# Nanobody swaps against a DUF1801 domain protein

## The starting interface

The starting design is a nanobody modelled against a bacterial DUF1801 domain-containing protein. The structures and effects described here are computed predictions, and none has been checked by experiment.

Target: MGGSVLSAKRKTDSDADAFLHALKHERKEEIEAVRAIIRAADQKLVERIKWNAPSYGYDDDRITFRLHPKNVVHLVFHRGAKKRTDSFTFEDETGLLDWLAGDRAVVKFDDMQDVRGKKTKLAKLVARWMKATN

Starting nanobody: QVQLVESGGGVVQAGGSLRLSCAASGSISSDYDMAWYRQAPGNVRRLVAAITVADNYPNYEDSVRGRFTISRDNAENTVSLQMNSLKPEDTAIYYCNVGLEGLIDYGDPDSWGQGTQVTVSS

A model of the two together, with the target as the first chain:
Amino acid sequence: MGGSVLSAKRKTDSDADAFLHALKHERKEEIEAVRAIIRAADQKLVERIKWNAPSYGYDDDRITFRLHPKNVVHLVFHRGAKKRTDSFTFEDETGLLDWLAGDRAVVKFDDMQDVRGKKTKLAKLVARWMKATN
Amino acid sequence: QVQLVESGGGVVQAGGSLRLSCAASGSISSDYDMAWYRQAPGNVRRLVAAITVADNYPNYEDSVRGRFTISRDNAENTVSLQMNSLKPEDTAIYYCNVGLEGLIDYGDPDSWGQGTQVTVSS
Repeated sequence: MGGSVLSAKRKTDSDADAFLHALKHERKEEIEAVRAIIRAADQKLVERIKWNAPSYGYDDDRITFRLHPKNVVHLVFHRGAKKRTDSFTFEDETGLLDWLAGDRAVVKFDDMQDVRGKKTKLAKLVARWMKATN
Repeated sequence: QVQLVESGGGVVQAGGSLRLSCAASGSISSDYDMAWYRQAPGNVRRLVAAITVADNYPNYEDSVRGRFTISRDNAENTVSLQMNSLKPEDTAIYYCNVGLEGLIDYGDPDSWGQGTQVTVSS
């Protein structure tokens, strides 16, 4: 009987929960589904709101939602903000990444069925990306 | 690489207004944001305001919210920052840049321009 009302209240008051509740977006169910996959894939990820979207990383961000226009659900996989001169490569076994540059790529989700179909691959990709970029 | 040129800075009294403009050397992908940053002497460059290219959705740092307005002009391929109710702490070199969400905080490292000085006297 030890579950406290305080614990339940704090879980529902997260910055990302409040942001998504207030967000005017056509595909909030897809956003929440993708969010759940990311959070389950890596329990160490810190979730915070960066400007217009939830973002995930350890010390700084590596995976960030792109939610504009209001019918878009994309994830940007990136190496943070610092300029890098190294030679970065990443072998994407999942096939989910659409590369924008050598160190930046996007995963797109068309609808809920697409989110469900990509669930296992996305979880693997999240784990692999965090290992490769930290 | 997008070339970005800032203009419109100057000296103004506290409480005054300035309008900054940033011209881009070509079209910016709808996957990107455009943004304004500022750097006071001895400090890091910090994000001030950003606007999405896809649907012109703005966002602001808390200290300028309600005083500054970011906007885009598609026909002129420019982004502007209207700065009202200026305070001495707004004194800085102002820069514009581009980037994806999540990367906009620091901007594209290859696209920084010279910036434009804003000085707010008390």

Numbering runs sequentially along each chain, not by an antibody scheme, and all swaps are in the nanobody. Its CDR1 meets target Arg66, while CDR2 lies against target His68 and Pro69. Nanobody Leu47, Ala50 and Asn59 gather around target Trp51. CDR3 stretches across target Val76, His78 and Ala81 and forms salt bridges with target Lys50 and Lys83. This design is the first lead.

## CDR3 and the neighbouring loops

What happens when T52N is combined with E101W?

Predicted binding is essentially unchanged, and the starting design stays. Asn52 touches target His68 as threonine did. Trp101 keeps glutamate's contact with target Arg66 and reaches target Val76, but nanobody Leu100 loses Val76, so the large ring may merely trade one contact for another.

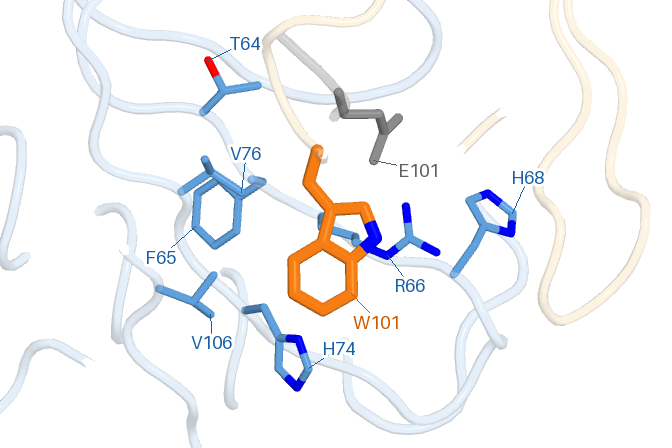
E101W near target Arg66 and Val76, with the old side chain gray, the new one orange and target residues blue. Each close-up shows one of several predicted models, with close polar atoms joined by dashes; the description keeps to bonds found in a majority of the models.

How does a mutant with D105E and Y106F compare?

Predicted affinity rises, and it becomes the current lead. Glu105 keeps the salt bridge to target Lys50 and rests against target Trp51, where aspartate made a hydrogen bond. Phe106 touches target Ala81 as tyrosine did. Either the longer acid or the less polar ring could be responsible.

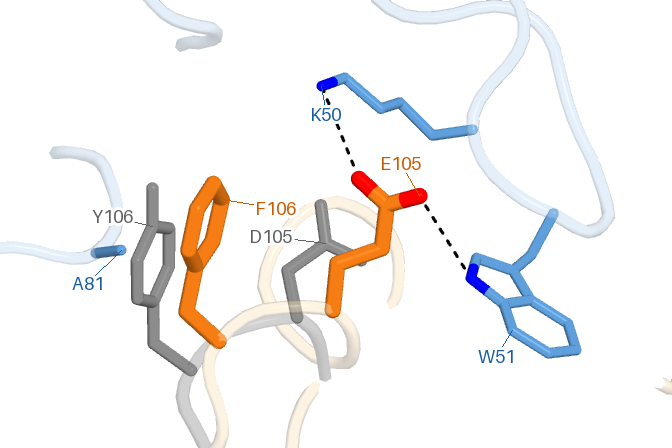
D105E and Y106F with target Lys50, Trp51 and Ala81.

What do S30D and E101Q add to that lead?

The calculation favors the pair, and both are carried forward. Asp30 makes a backbone hydrogen bond to target Arg66, which serine only grazed in the preceding lead. Gln101 retains Arg66, adds target Ala53 and Thr64, and hydrogen-bonds to the backbone of target Trp51, a bond nanobody Asn59 gives up. An amide can donate a hydrogen bond where a carboxylate cannot, which may explain the fit, although neither swap is isolated.

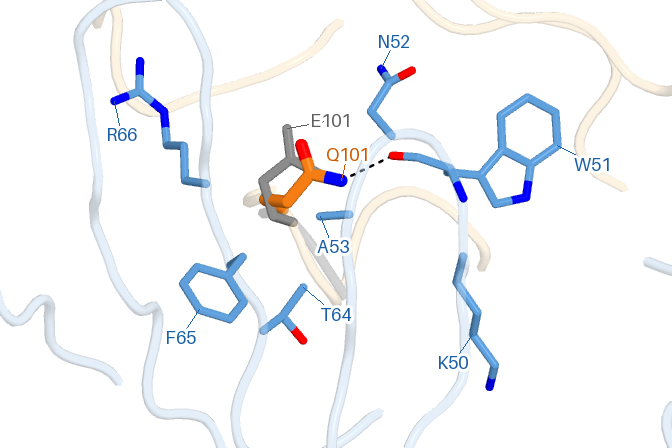
E101Q among target Trp51, Ala53, Thr64 and Arg66.

What follows from Q101N together with D110N?

The mutant is strongly disfavored, and the calculation cannot place it reliably on the target. Asparagine may be too short to reach the target Trp51 backbone as Gln101 does, while neutralizing Asp110 removes the charge that pairs with target Lys83. Either could account for the result.

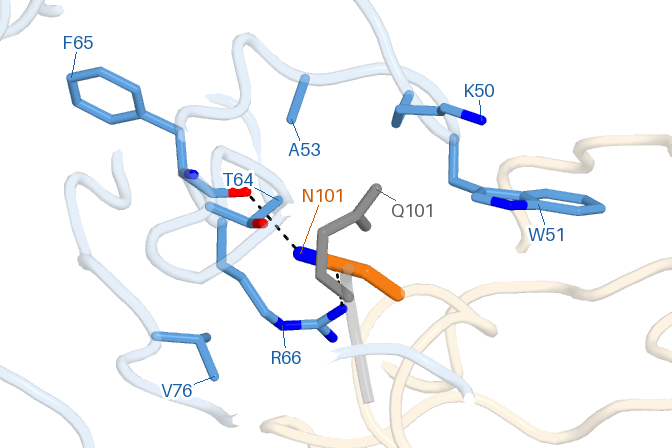
Q101N with target Trp51, Ala53, Thr64 and Arg66.

What does I104E do on its own?

Predicted affinity falls steeply. Ile104 only brushes target Trp51, whereas glutamate forms a salt bridge with target Lys50. However, nanobody Gln101 loses target Ala53 and Thr64, and nanobody Leu103 loses target Gly80. The new ion pair seems to come at the expense of the loop's fit.

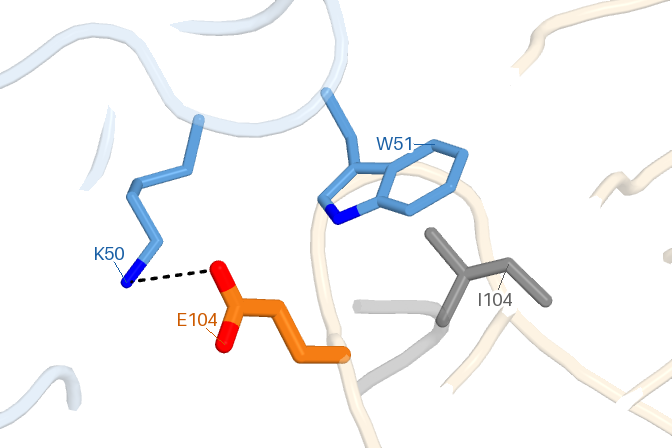
I104E beside target Lys50 and Trp51.

How does the complex respond to P109R?

Predicted binding is about the same, so proline stays. Arg109 preserves the contact with target Lys83 and hydrogen-bonds to the backbone of target Ala81 and Lys82. Meanwhile nanobody Asp110 loses its salt bridge to Lys83, and the gain and loss may cancel.

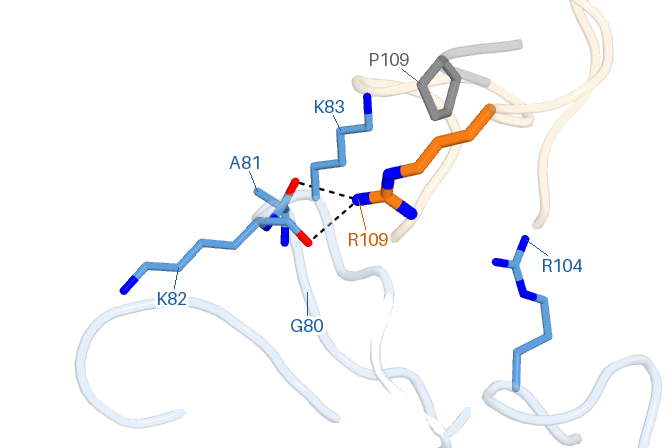
P109R with target Ala81, Lys82 and Lys83.

## The edge near target Arg66 and Pro69

Does reversing a charge with D30R matter?

The calculation has no clear preference, and Asp30 is retained. Arginine loses the backbone hydrogen bond to target Arg66 and only skims that residue and target Pro69. This suggests that position 30 is tolerant and its negative charge contributes little.

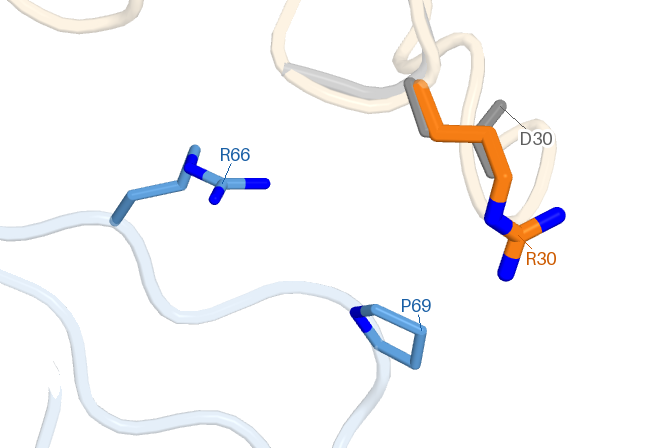
D30R near target Arg66 and Pro69.

What is the effect of A54P?

It is predicted to destabilize the complex severely, leaving no trustworthy binding orientation. In the current lead, Ala54 sits against target Pro69. Proline restricts the backbone and removes its NH group, so it may distort this CDR2 turn.

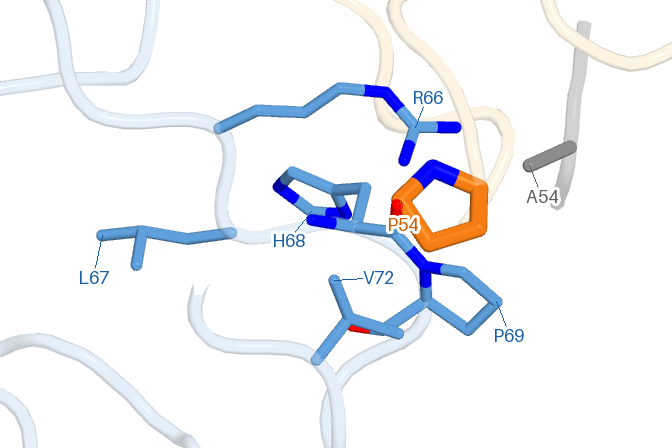
A54P laid onto the earlier design's pose, with target Arg66, His68 and Pro69.

## The surfaces around target Trp51, His68 and His78

How do L103Q and E105W fare together?

Predicted binding is greatly reduced. Gln103 keeps target His78 but loses leucine's contact with target Gly80. Trp105 lies against target Trp51 as glutamate did, and nanobody Gln101 loses target Thr64. Added polarity at 103, or bulk and lost charge at 105, could be unsettling the loop.

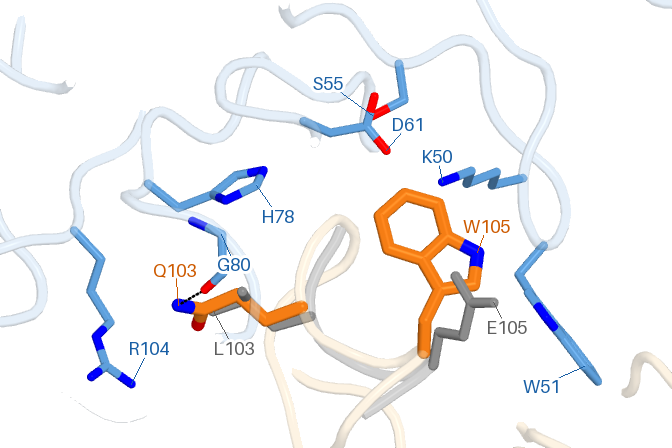
L103Q and E105W with target Lys50, Trp51, His78 and Gly80.

What comes of Y57N in CDR2?

Predicted affinity falls sharply. Tyr57 spans target Asn52, His68 and Lys70, while asparagine reaches only His68, though it gains a hydrogen bond there. Nanobody Gln101 also loses its bond to the target Trp51 backbone. A small polar group appears to be a poor substitute for the broad aromatic face.

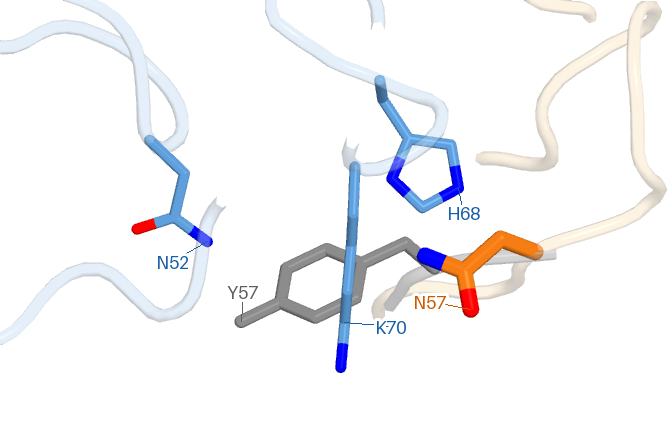
Y57N with target Asn52, His68 and Lys70.

What happens with P58R and D110L?

The calculation strongly disfavors them and finds no dependable pose. Pro58 has no consistent target contact but may help shape CDR2, and leucine cannot replace the salt bridge from Asp110 to target Lys83. Both mutants that replace Asp110 fare badly, yet each carries another swap, so its importance remains uncertain.

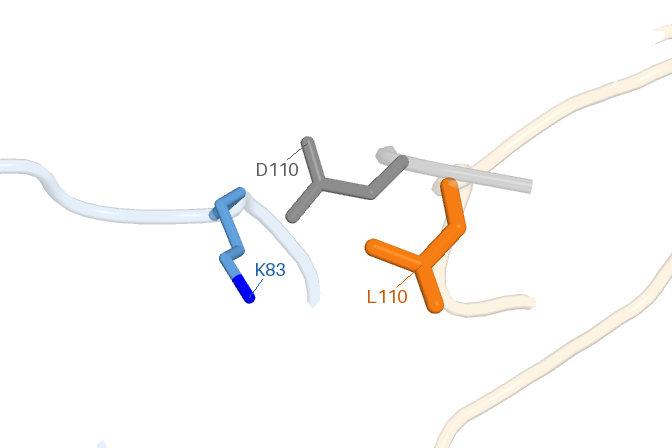
D110L beside target Lys83.

What does Y57F change?

It is predicted to stabilize the complex and becomes the current lead. Phe57 keeps target His68 while giving up target Asn52 and Lys70, and nanobody Leu103 gains target Arg104. Read alongside Y57N, this suggests that the ring against His68 matters and the hydroxyl is dispensable. The contacts alone do not fully explain the gain.

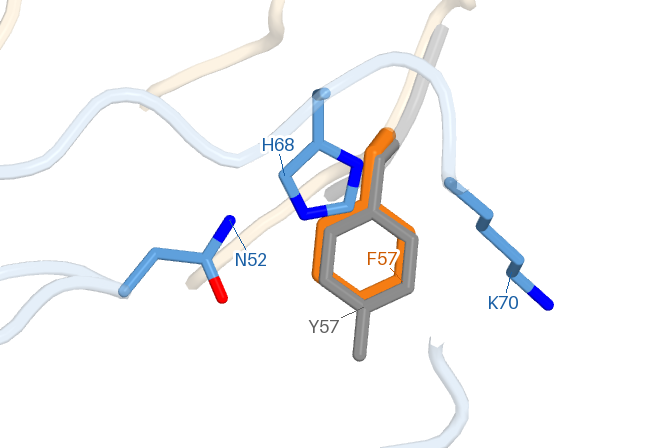
Y57F with target Asn52, His68 and Lys70.

What if F57Y is paired with E105P?

Predicted binding is much reduced. Tyr57 regains target Asn52, and Pro105 presses on target Trp51, which glutamate only grazes in this lead. The nanobody shifts, with its Phe106 reaching target Lys50 and Asp61 and its Gln101 losing the bond to the Trp51 backbone. Tyrosine is already the less favored ring at 57, and proline may add strain in CDR3.

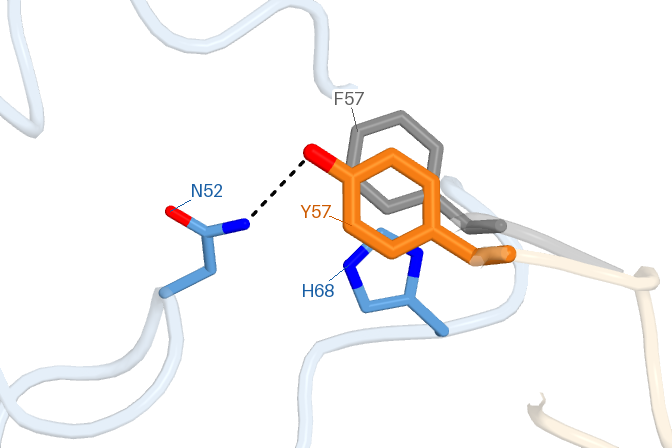
F57Y with target Asn52 and His68.

## CDR3 over the target's strands

What does the extra methyl group of G102A do?

Predicted affinity drops markedly. Ala102 makes firmer contact with target Thr64 and His78 than glycine does, but nanobody Gln101 loses target Ala53 and Thr64, and nanobody Leu100 loses target Leu100. Glycine probably supplies the room or backbone freedom that lets its neighbours settle.

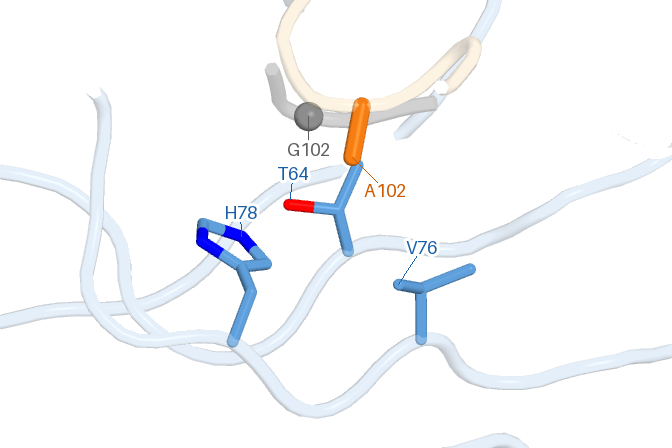
G102A with target Thr64, Val76 and His78.

How does the current lead respond to D30S and Q101E?

Restoring these starting residues is strongly disfavored by the calculation. Ser30 keeps the backbone hydrogen bond to target Arg66. Glu101 gains a salt bridge with Arg66 but loses target Ala53, Thr64 and the bond to the Trp51 backbone. Since position 30 tolerates even arginine, losing Gln101 is the likelier cause, though the swaps are not separated.

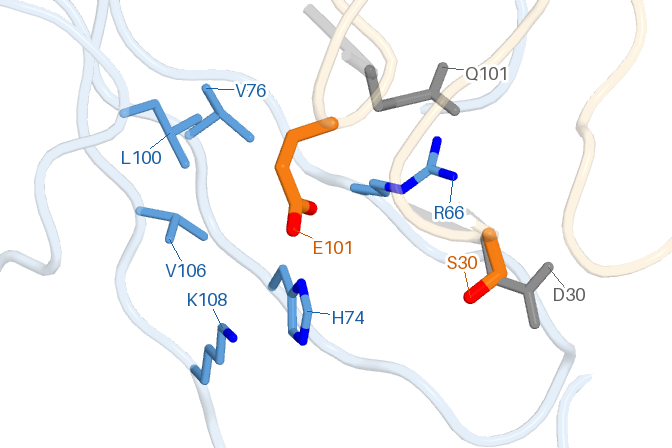
Q101E and D30S, with the old binder laid onto the new pose near target Arg66, Val76 and Leu100.

## What the target asks of a binder

The best design overall carries S30D, Y57F, E101Q, D105E and Y106F. The calculation favors it by a wide margin over the start and models its interface with confidence.

Final nanobody: QVQLVESGGGVVQAGGSLRLSCAASGSISDDYDMAWYRQAPGNVRRLVAAITVADNFPNYEDSVRGRFTISRDNAENTVSLQMNSLKPEDTAIYYCNVGLQGLIEFGDPDSWGQGTQVTVSS

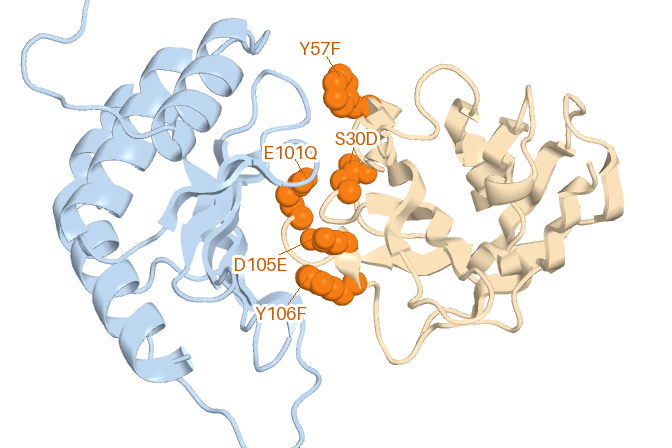
The final complex, with the target pale blue, the binder pale orange and side chains that differ from the start as orange spheres.

In CDR3, the predictions favor glutamine at 101, reaching the target Trp51 backbone and lying against target Ala53, Thr64 and Arg66, followed by glycine at 102. The favored design keeps nonpolar residues around them: Leu100 on target Val76 and Leu100, Leu103 on target His78 and Gly80, and Ile104. Nanobody Glu105 and Phe106 are favored as a pair, though Glu105 ends up with no steady contact. Nanobody Asp110 retains its salt bridge to target Lys83.

In CDR2, the predictions favor phenylalanine at 57 against target His68, and alanine over proline at 54 beside target Pro69. Nanobody Leu47, Ala50 and Asn59 continue to cover target Trp51, while positions 30 and 109 appear more forgiving.

The calculations argue against a small polar residue at 57, even a methyl group at 102, and an acid at 104. Above all, they disfavor gaining a salt bridge or hydrogen bond at the cost of the close fit around nanobody position 101.